# Side-chain swaps in a minibinder for DNA-binding protein HU

The target is DNA-binding protein HU: MSKSDLIEKIAEKSNITKSAATEIVNTILASLNEALKNSEDVSLVGFGTFSVQKREERMGRDPKTGSPITIAARNVVKFKPASGLKSLINQSPDSNSSKELS

The starting minibinder is: SEEEELEELEEELEELEEEIDELAEAGKAPYLVRILKALNKMAKTQAKKPGVDVSVVKRLKSNVKRVIRIIKSQ

The predicted pose of the binder on its target:
Amino acid sequence: MSKSDLIEKIAEKSNITKSAATEIVNTILASLNEALKNSEDVSLVGFGTFSVQKREERMGRDPKTGSPITIAARNVVKFKPASGLKSLINQSPDSNSSKELS
Amino acid sequence: SEEEELEELEEELEELEEEIDELAEAGKAPYLVRILKALNKMAKTQAKKPGVDVSVVKRLKSNVKRVIRIIKSQ
């Protein structure tokens, strides 16, 4: 699902113009970016937490030459699913609860 | 002062929460109302962090207000 697909779905479900939905989606993404830029965790209840983790300087390889290079320290975004989301995507309606007989 | 600004921002976020609840009662844009609640909670959480950058809270609040106003204008 792309950003434009999400925009269309929001516009349809909320009965607003596509232009309005675009503005809303961009504003939401700006909020996430702002918090993450300041290395603040972004917790979406029931969904998960985005966080920023600093990666230390390390060695890598130049993809064009194969030669060793120094890769600078950088920040990366990590996502930790909430327990509710993990349960949802691993939920099987009844197959895992059939062990009840004694 | 930054303390006064944070107190005002927290108060505004509570007012925005009330506006979001009104949108929920009206039944308009229920999908967006859930997103609005999440955004406003994020702003409130940031406002309570010790040593928070006030400008972050201001921008988060401003974004919540913008979404509310777009929904209301439709």

Every structure and outcome here comes from computer modelling, and none has been checked by experiment.

## L32I and Q74F

What do L32I, in the binder's second helix, and Q74F, at its tip, do to the starting design? That design has no reliable placement on HU, so neither old residue has known partners.

The modelled interaction gets weaker. The candidate also lacks a dependable pose, leaving no contacts to explain the result, and the starting design remains the current lead.

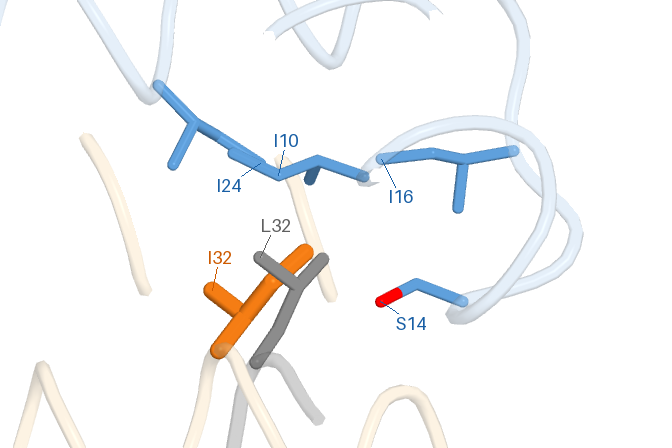
L32I is shown near Ile10, Ser14, Ile16 and Ile24, with the old side chain gray, the new one orange and target residues blue. The close-ups each come from a single predicted structure, whose polar contacts are dashed; only those that persist from model to model count as bonds in the text.

## A29L and Q46D

How does the binder respond to A29L in a loop and Q46D in helix 2? Neither Ala29 nor Gln46 has established contacts.

The candidate is expected to be a weaker binder and is dropped. It adds a greasy side chain and a negative charge, but with its placement still uncertain, neither can be blamed.

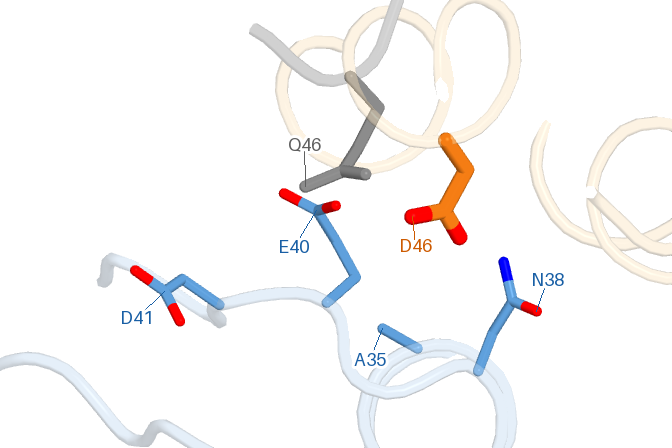
Q46D is shown with the target's Ala35, Asn38, Glu40 and Asp41.

## V56S and V67I

What happens with V56S and V67I, both in helix 3? The two valines have no defined partners on HU.

These swaps are computed to be favorable, and the candidate becomes the current lead, with a well-defined pose. Binder Ser56 hydrogen-bonds to the target's Glu34 and Asn38, while binder Ile67 rests against the target's Ile24 and Thr27. A hydroxyl plausibly suits the polar patch and an extra carbon the greasier one, though their shares cannot be separated.

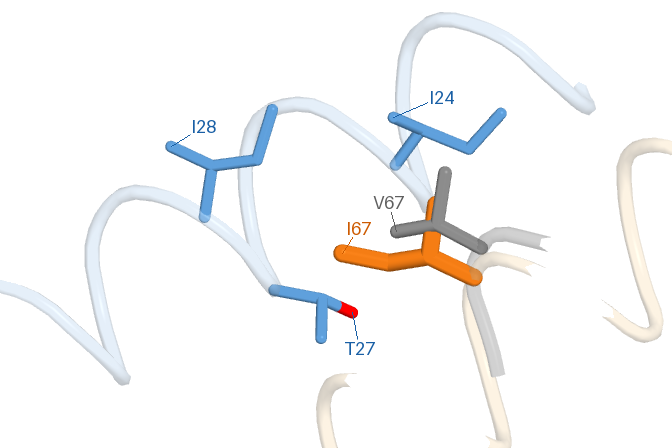
V67I is shown with the target's Ile24, Thr27 and Ile28.

## L39M, I67V and I70E

What follows from L39M, I67V and I70E? In the current lead, Leu39 meets HU's Ser31, Ile67 meets its Ile24 and Thr27, and Ile70 covers its Ala20, Glu23 and Ile24.

The modelled interaction gets much weaker, and the swaps are discarded. No trustworthy pose remains. Glutamate at binder position 70 would bring negative charge to a largely nonpolar site beside the target's Glu23, while valine shrinks the neighboring contact. Either could matter, as could the methionine.

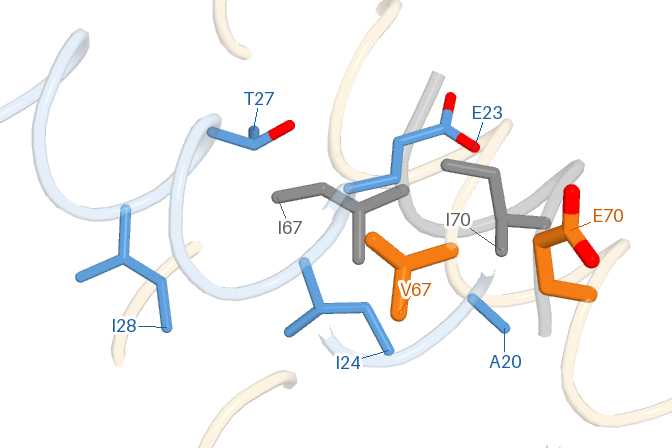
I70E and I67V are shown with the target's Ala20, Glu23, Ile24, Thr27 and Ile28.

## L32N and L39Q

What is the effect of the polar swaps L32N and L39Q in helix 2? Binder Leu32 lies against HU's Ser14 and Ile24, and binder Leu39 against its Ser31.

The pair is predicted to destabilize the complex greatly, so the current lead stays. The binder's position becomes uncertain. Amides give up hydrogen bonds to water when buried, which probably makes them poor substitutes on this nonpolar face.

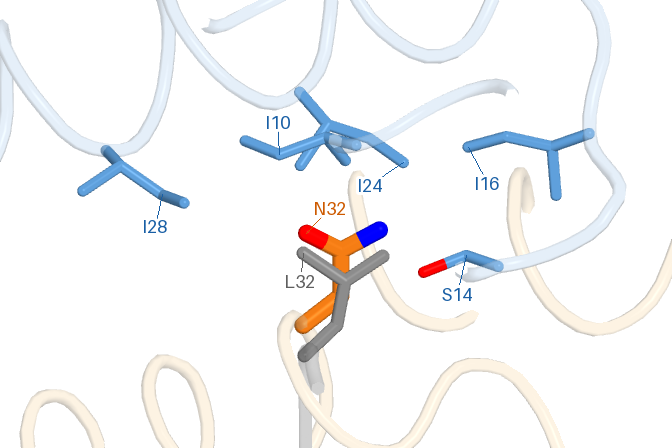
L32N, overlaid on the earlier design's pose, is shown with the target's Ile10, Ser14, Ile16, Ile24 and Ile28.

## Y31L and T45K

How do Y31L and T45K in helix 2 fare? Binder Tyr31 leans on HU's Lys13, whereas Thr45 makes no lasting contact.

This candidate is expected to be a stronger binder and takes over as the current lead. Its Leu31 only grazes the target's Ile10 and Ser14, and its Lys45 has no consistent partner, so contacts explain little. Leucine and lysine both favor helices, which may help.

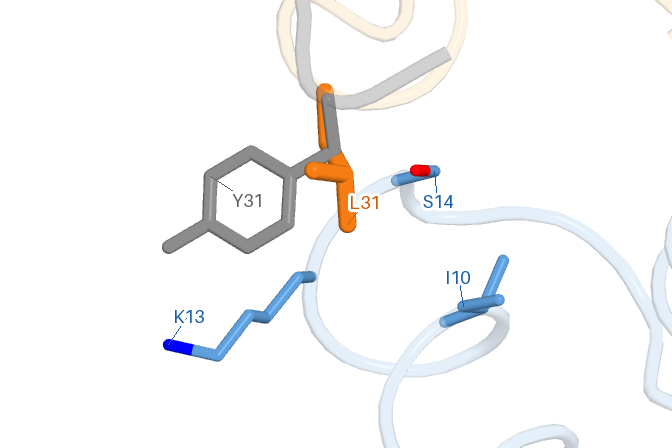
Y31L is shown with the target's Ile10, Lys13 and Ser14.

## A38I

What does A38I do on its own? The binder's Ala38, in helix 2, has no regular contact with HU.

The swap is predicted to stabilize the complex and is carried forward. Binder Ile38 reaches Leu44 on a target strand, and binder Lys49 now also lies against the target's Glu40. As the only change, this swap earns the credit, probably because the longer nonpolar side chain covers a surface that alanine cannot reach.

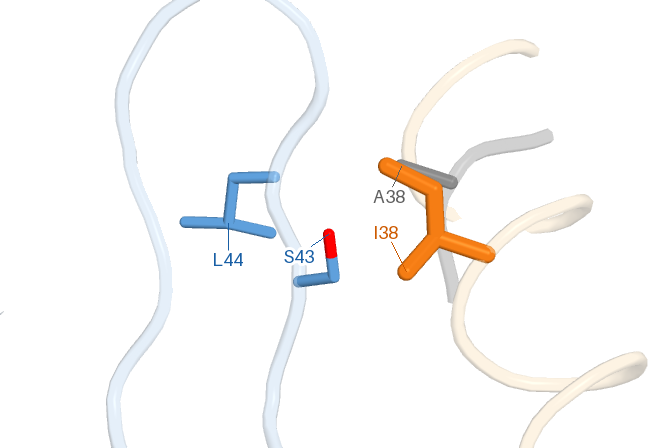
A38I is shown with the target's Ser43 and Leu44.

## L32Y, L60Y and R66F

What comes of the aromatic swaps L32Y, L60Y and R66F? Binder Leu32 contacts HU's Ser14 and Ile24, Leu60 in helix 3 contacts its Ser31 and Glu34, and Arg66 forms a salt bridge with its Glu23.

The combination is computed to be strongly unfavorable and is set aside. The model no longer settles on a pose. The rings may crowd the closely fitted helices, and phenylalanine cannot replace arginine's charge pairing.

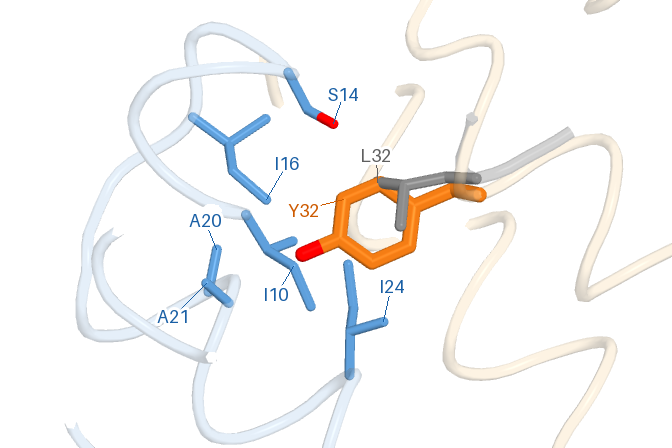
L32Y, overlaid on the earlier design's pose, is shown with the target's Ile10, Ser14, Ile16, Ala20, Ala21 and Ile24.

## M42I and Q46R

Where do M42I and Q46R in helix 2 take the design? Binder Met42 rests on HU's Leu32, and binder Gln46 brushes its Ala35, Asn38 and Glu40.

A much weaker binder is expected, and neither swap is kept. The pose becomes unreliable. Isoleucine may lack methionine's flexible reach, and arginine may be too bulky here despite the nearby negative charge.

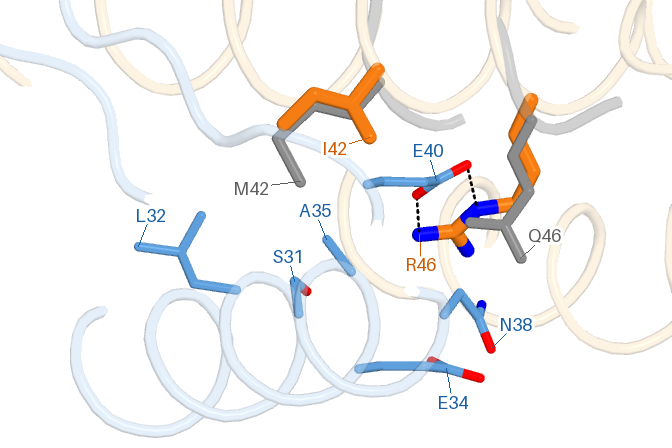
Q46R and M42I are shown with the target's Ser31, Leu32, Glu34, Ala35, Asn38 and Glu40.

## L32F, K49Q and Q74E

What changes with L32F, K49Q and Q74E? Binder Leu32 touches HU's Ser14 and Ile24, and Lys49, in a loop, forms a salt bridge with its Glu40. Binder Gln74 sits against the target's Ile16 and Ala20 and hydrogen-bonds to its Thr17 backbone.

The modelled interaction gets far weaker, leaving the current lead in place. The pose survives, and binder Phe32 even adds contacts with the target's Ile10 and Ile16. However, binder Gln49 merely skims HU's Glu40, and Glu74 keeps its packing but loses the backbone hydrogen bond. Those polar losses may outweigh the wider nonpolar contact.

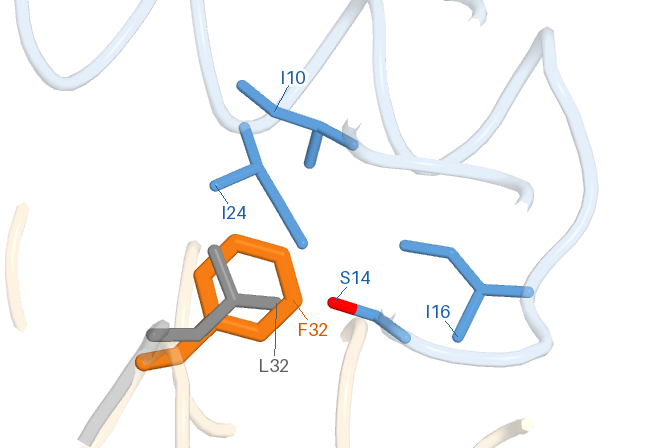
L32F is shown with the target's Ile10, Ser14, Ile16 and Ile24.

## I38A and S56V

What if I38A and S56V restore the starting residues? Binder Ile38 contacts HU's Leu44, and Ser56 hydrogen-bonds to its Glu34 and Asn38.

Reverting both is computed to be highly unfavorable, so Ile38 and Ser56 stay. Binder Ala38 falls short of the target, and Val56 touches HU's Asn38 without hydrogen bonding. Binder Met42 and Lys49 also lose their packing against the target's Leu32 and Glu40, respectively. The loosening apparently spreads, and relief of a like-charge approach between binder Arg59 and target Lys37 does not compensate.

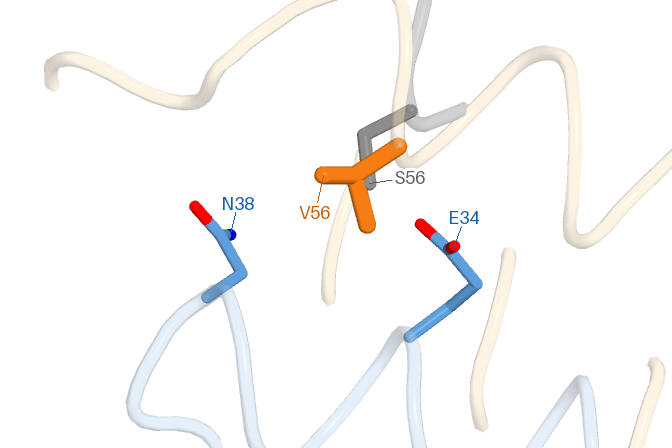
S56V is shown with the target's Glu34 and Asn38.

## I35T, L39F and S56V

How does the complex respond to I35T, L39F and S56V? In the current lead, Ile35 and Leu39 of helix 2 both press on HU's Ile28, while Ser56 hydrogen-bonds to its Glu34 and Asn38.

The swaps are predicted to destabilize it severely and are dropped. No clear pose emerges. Since the previous candidate keeps a pose with Val56, the smaller, polar threonine or the bulkier phenylalanine probably contributes by disturbing the fit around the target's Ile28.

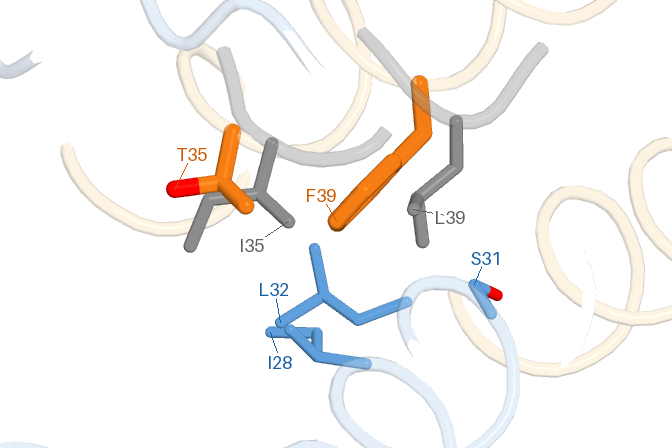
L39F and I35T are shown with the target's Ile28, Ser31 and Leu32.

## I70E and I71M

What do I70E and I71M do at the end of helix 3? Binder Ile70 covers HU's Ala20, Glu23 and Ile24, while Ile71 only grazes its Ile24.

This candidate is expected to be a far weaker binder and is not adopted. Its placement is uncertain, as with the earlier I70E candidate. The repetition casts suspicion on a negative charge beside the target's Glu23, although that swap is never tried alone.

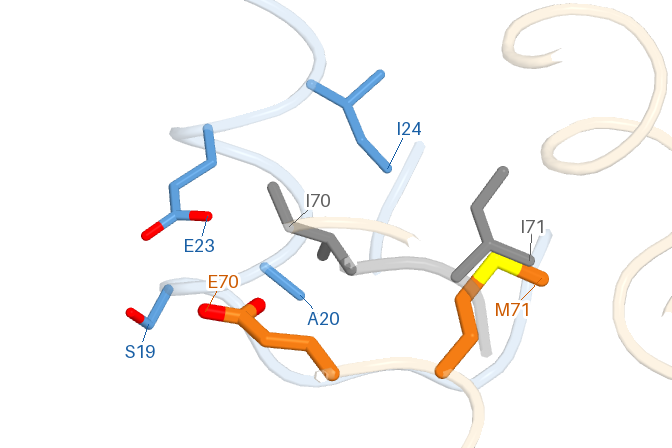
I70E and I71M are shown with the target's Ser19, Ala20, Glu23 and Ile24.

## L31T, K45H and I70Y

What results from L31T, K45H and I70Y? Binder Leu31 and Lys45 lightly touch HU's Ser14 and Glu40, respectively, and Ile70 lies on its Ala20, Glu23 and Ile24.

The modelled interaction gets markedly weaker, and the current lead stands. There is no dependable pose. Tyrosine may be too large for the site isoleucine fills, though a less helix-friendly threonine and a mostly neutral histidine could also contribute.

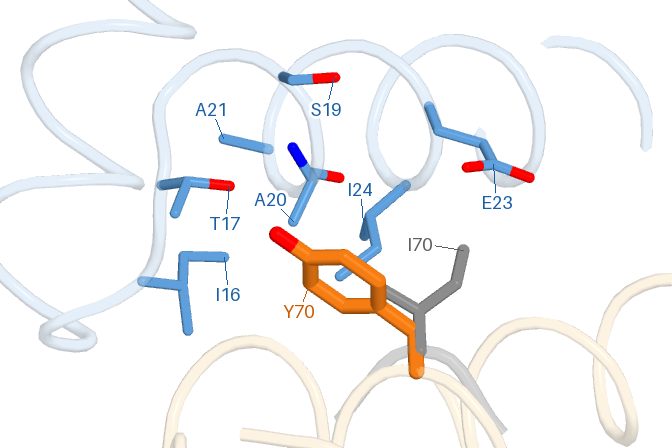
I70Y, overlaid on the earlier design's pose, is shown with nearby target residues including Ala20, Glu23 and Ile24.

## M42N and I67Y

How do M42N and I67Y play out? Binder Met42 contacts HU's Leu32, and Ile67 contacts its Ile24 and Thr27.

They are computed to be very unfavorable and are left behind. The binder again lacks a settled position. Asparagine is short and polar for a leucine partner, and tyrosine may overfill the space at binder position 67.

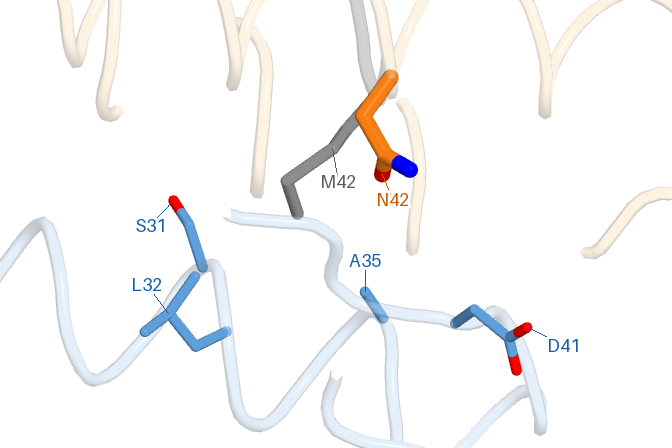
M42N, overlaid on the earlier design's pose, is shown with the target's Ser31, Leu32, Ala35 and Asp41.

## S56D and I71F

What is the effect of S56D and I71F in helix 3? Binder Ser56 hydrogen-bonds to HU's Glu34 and Asn38, and Ile71 makes glancing contact with its Ile24.

The complex is predicted to be sharply destabilized, so neither swap is retained. The pose is no longer reliable. Aspartate lacks serine's hydrogen-bond donor and would probably repel the target's Glu34, while phenylalanine may add crowding.

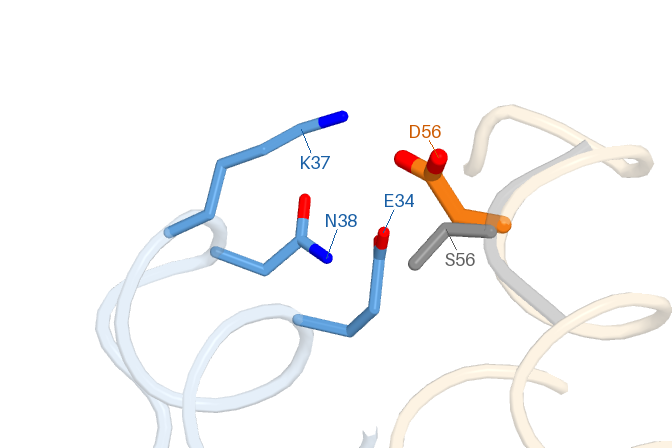
S56D is shown with the target's Glu34, Lys37 and Asn38.

## E11N, R34K and V57K

What happens with E11N, R34K and V57K, in helices 1, 2 and 3, respectively? None of the old residues is in steady contact with HU.

The modelled interaction gets stronger, making this candidate the current lead. The new residues also lack regular partners, but the interface shifts. Binder Lys45 now lies against the target's Glu40, in place of packing by Lys49, and binder Gln46 hydrogen-bonds to the target's Asn38 and Glu40. The effect seems indirect, perhaps through helix positioning or overall charge.

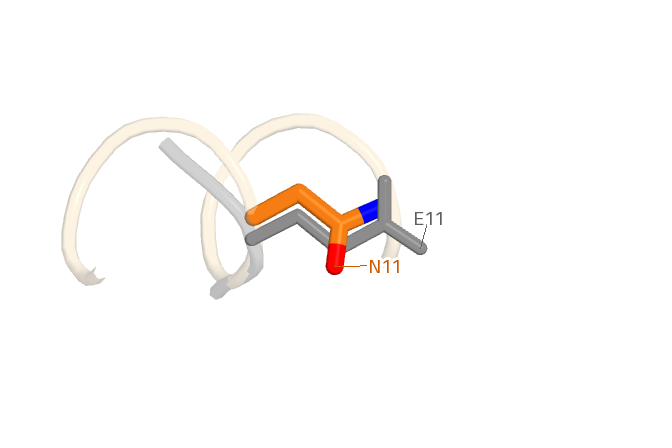
E11N is shown, with no target residue near enough to be drawn.

## A24I and N63V

What comes of A24I in helix 1 and N63V in helix 3? Binder Ala24 has no lasting target contact, while Asn63 rests on HU's Thr27 and hydrogen-bonds to its Ser31.

A far weaker binder is expected, and the current lead is kept. No convincing pose remains. Valine cannot make asparagine's hydrogen bond, a plausible cause, though the added isoleucine might also disturb the binder's own fold.

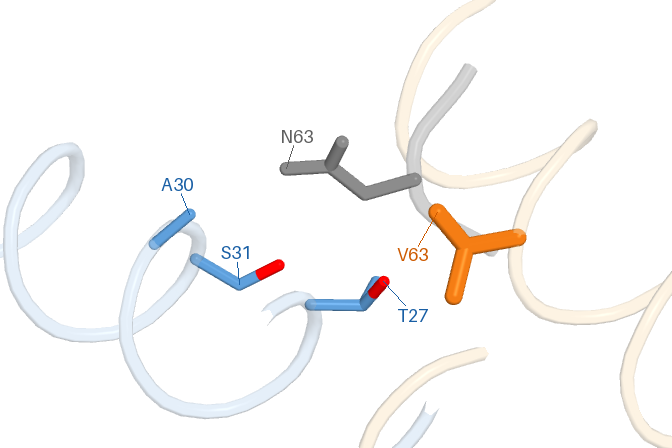
N63V is shown with the target's Thr27, Ala30 and Ser31.

## The resulting design

The best design overall carries E11N, Y31L, R34K, A38I, T45K, V56S, V57K and V67I. It has a well-defined modelled interface and is expected to be a much stronger binder than the start.

Its sequence is: SEEEELEELENELEELEEEIDELAEAGKAPLLVKILKILNKMAKKQAKKPGVDVSSKKRLKSNVKRIIRIIKSQ

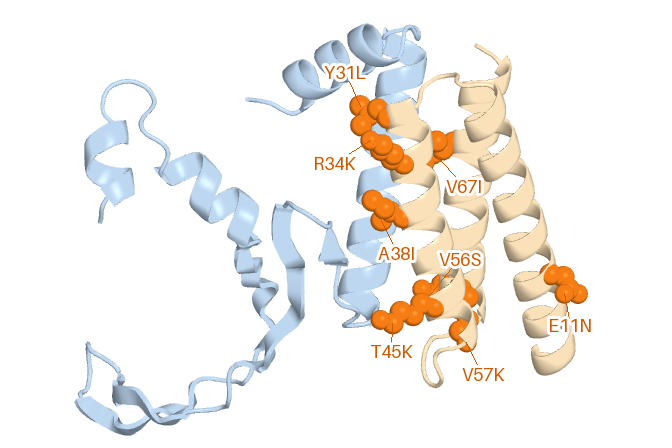
The final complex is shown with the target pale blue, the binder pale orange and side chains that differ from the start as orange spheres.

## What does HU want from a binder?

The predictions favor medium-sized nonpolar side chains along binder helices 2 and 3. Binder Leu32, Ile67 and Ile70 surround the target's Ile24, Ile35 and Leu39 cover its Ile28, and Leu60 meets its Ser31 and Glu34. Binder Ile38 reaches HU's Leu44, and Met42 ends up against its Ala35 and Val42.

Around this core, the models favor matched polar groups. Binder Ser56 hydrogen-bonds to the target's Glu34 and Asn38, Gln46 to its Asn38 and Glu40, Asn63 to its Ser31, and Gln74 to its Thr17 backbone. Positive charges suit HU's glutamates: binder Lys45 and Lys49 pair with Glu40, and Arg59 with Glu34.

The predictions argue against aromatic or polar replacements in the core, negative charge at binder positions 56 and 70, and trading hydrogen bonds or salt bridges for more packing. These cautions come from swaps made in combination, so each is less certain than the computed benefit of A38I, which is tried alone.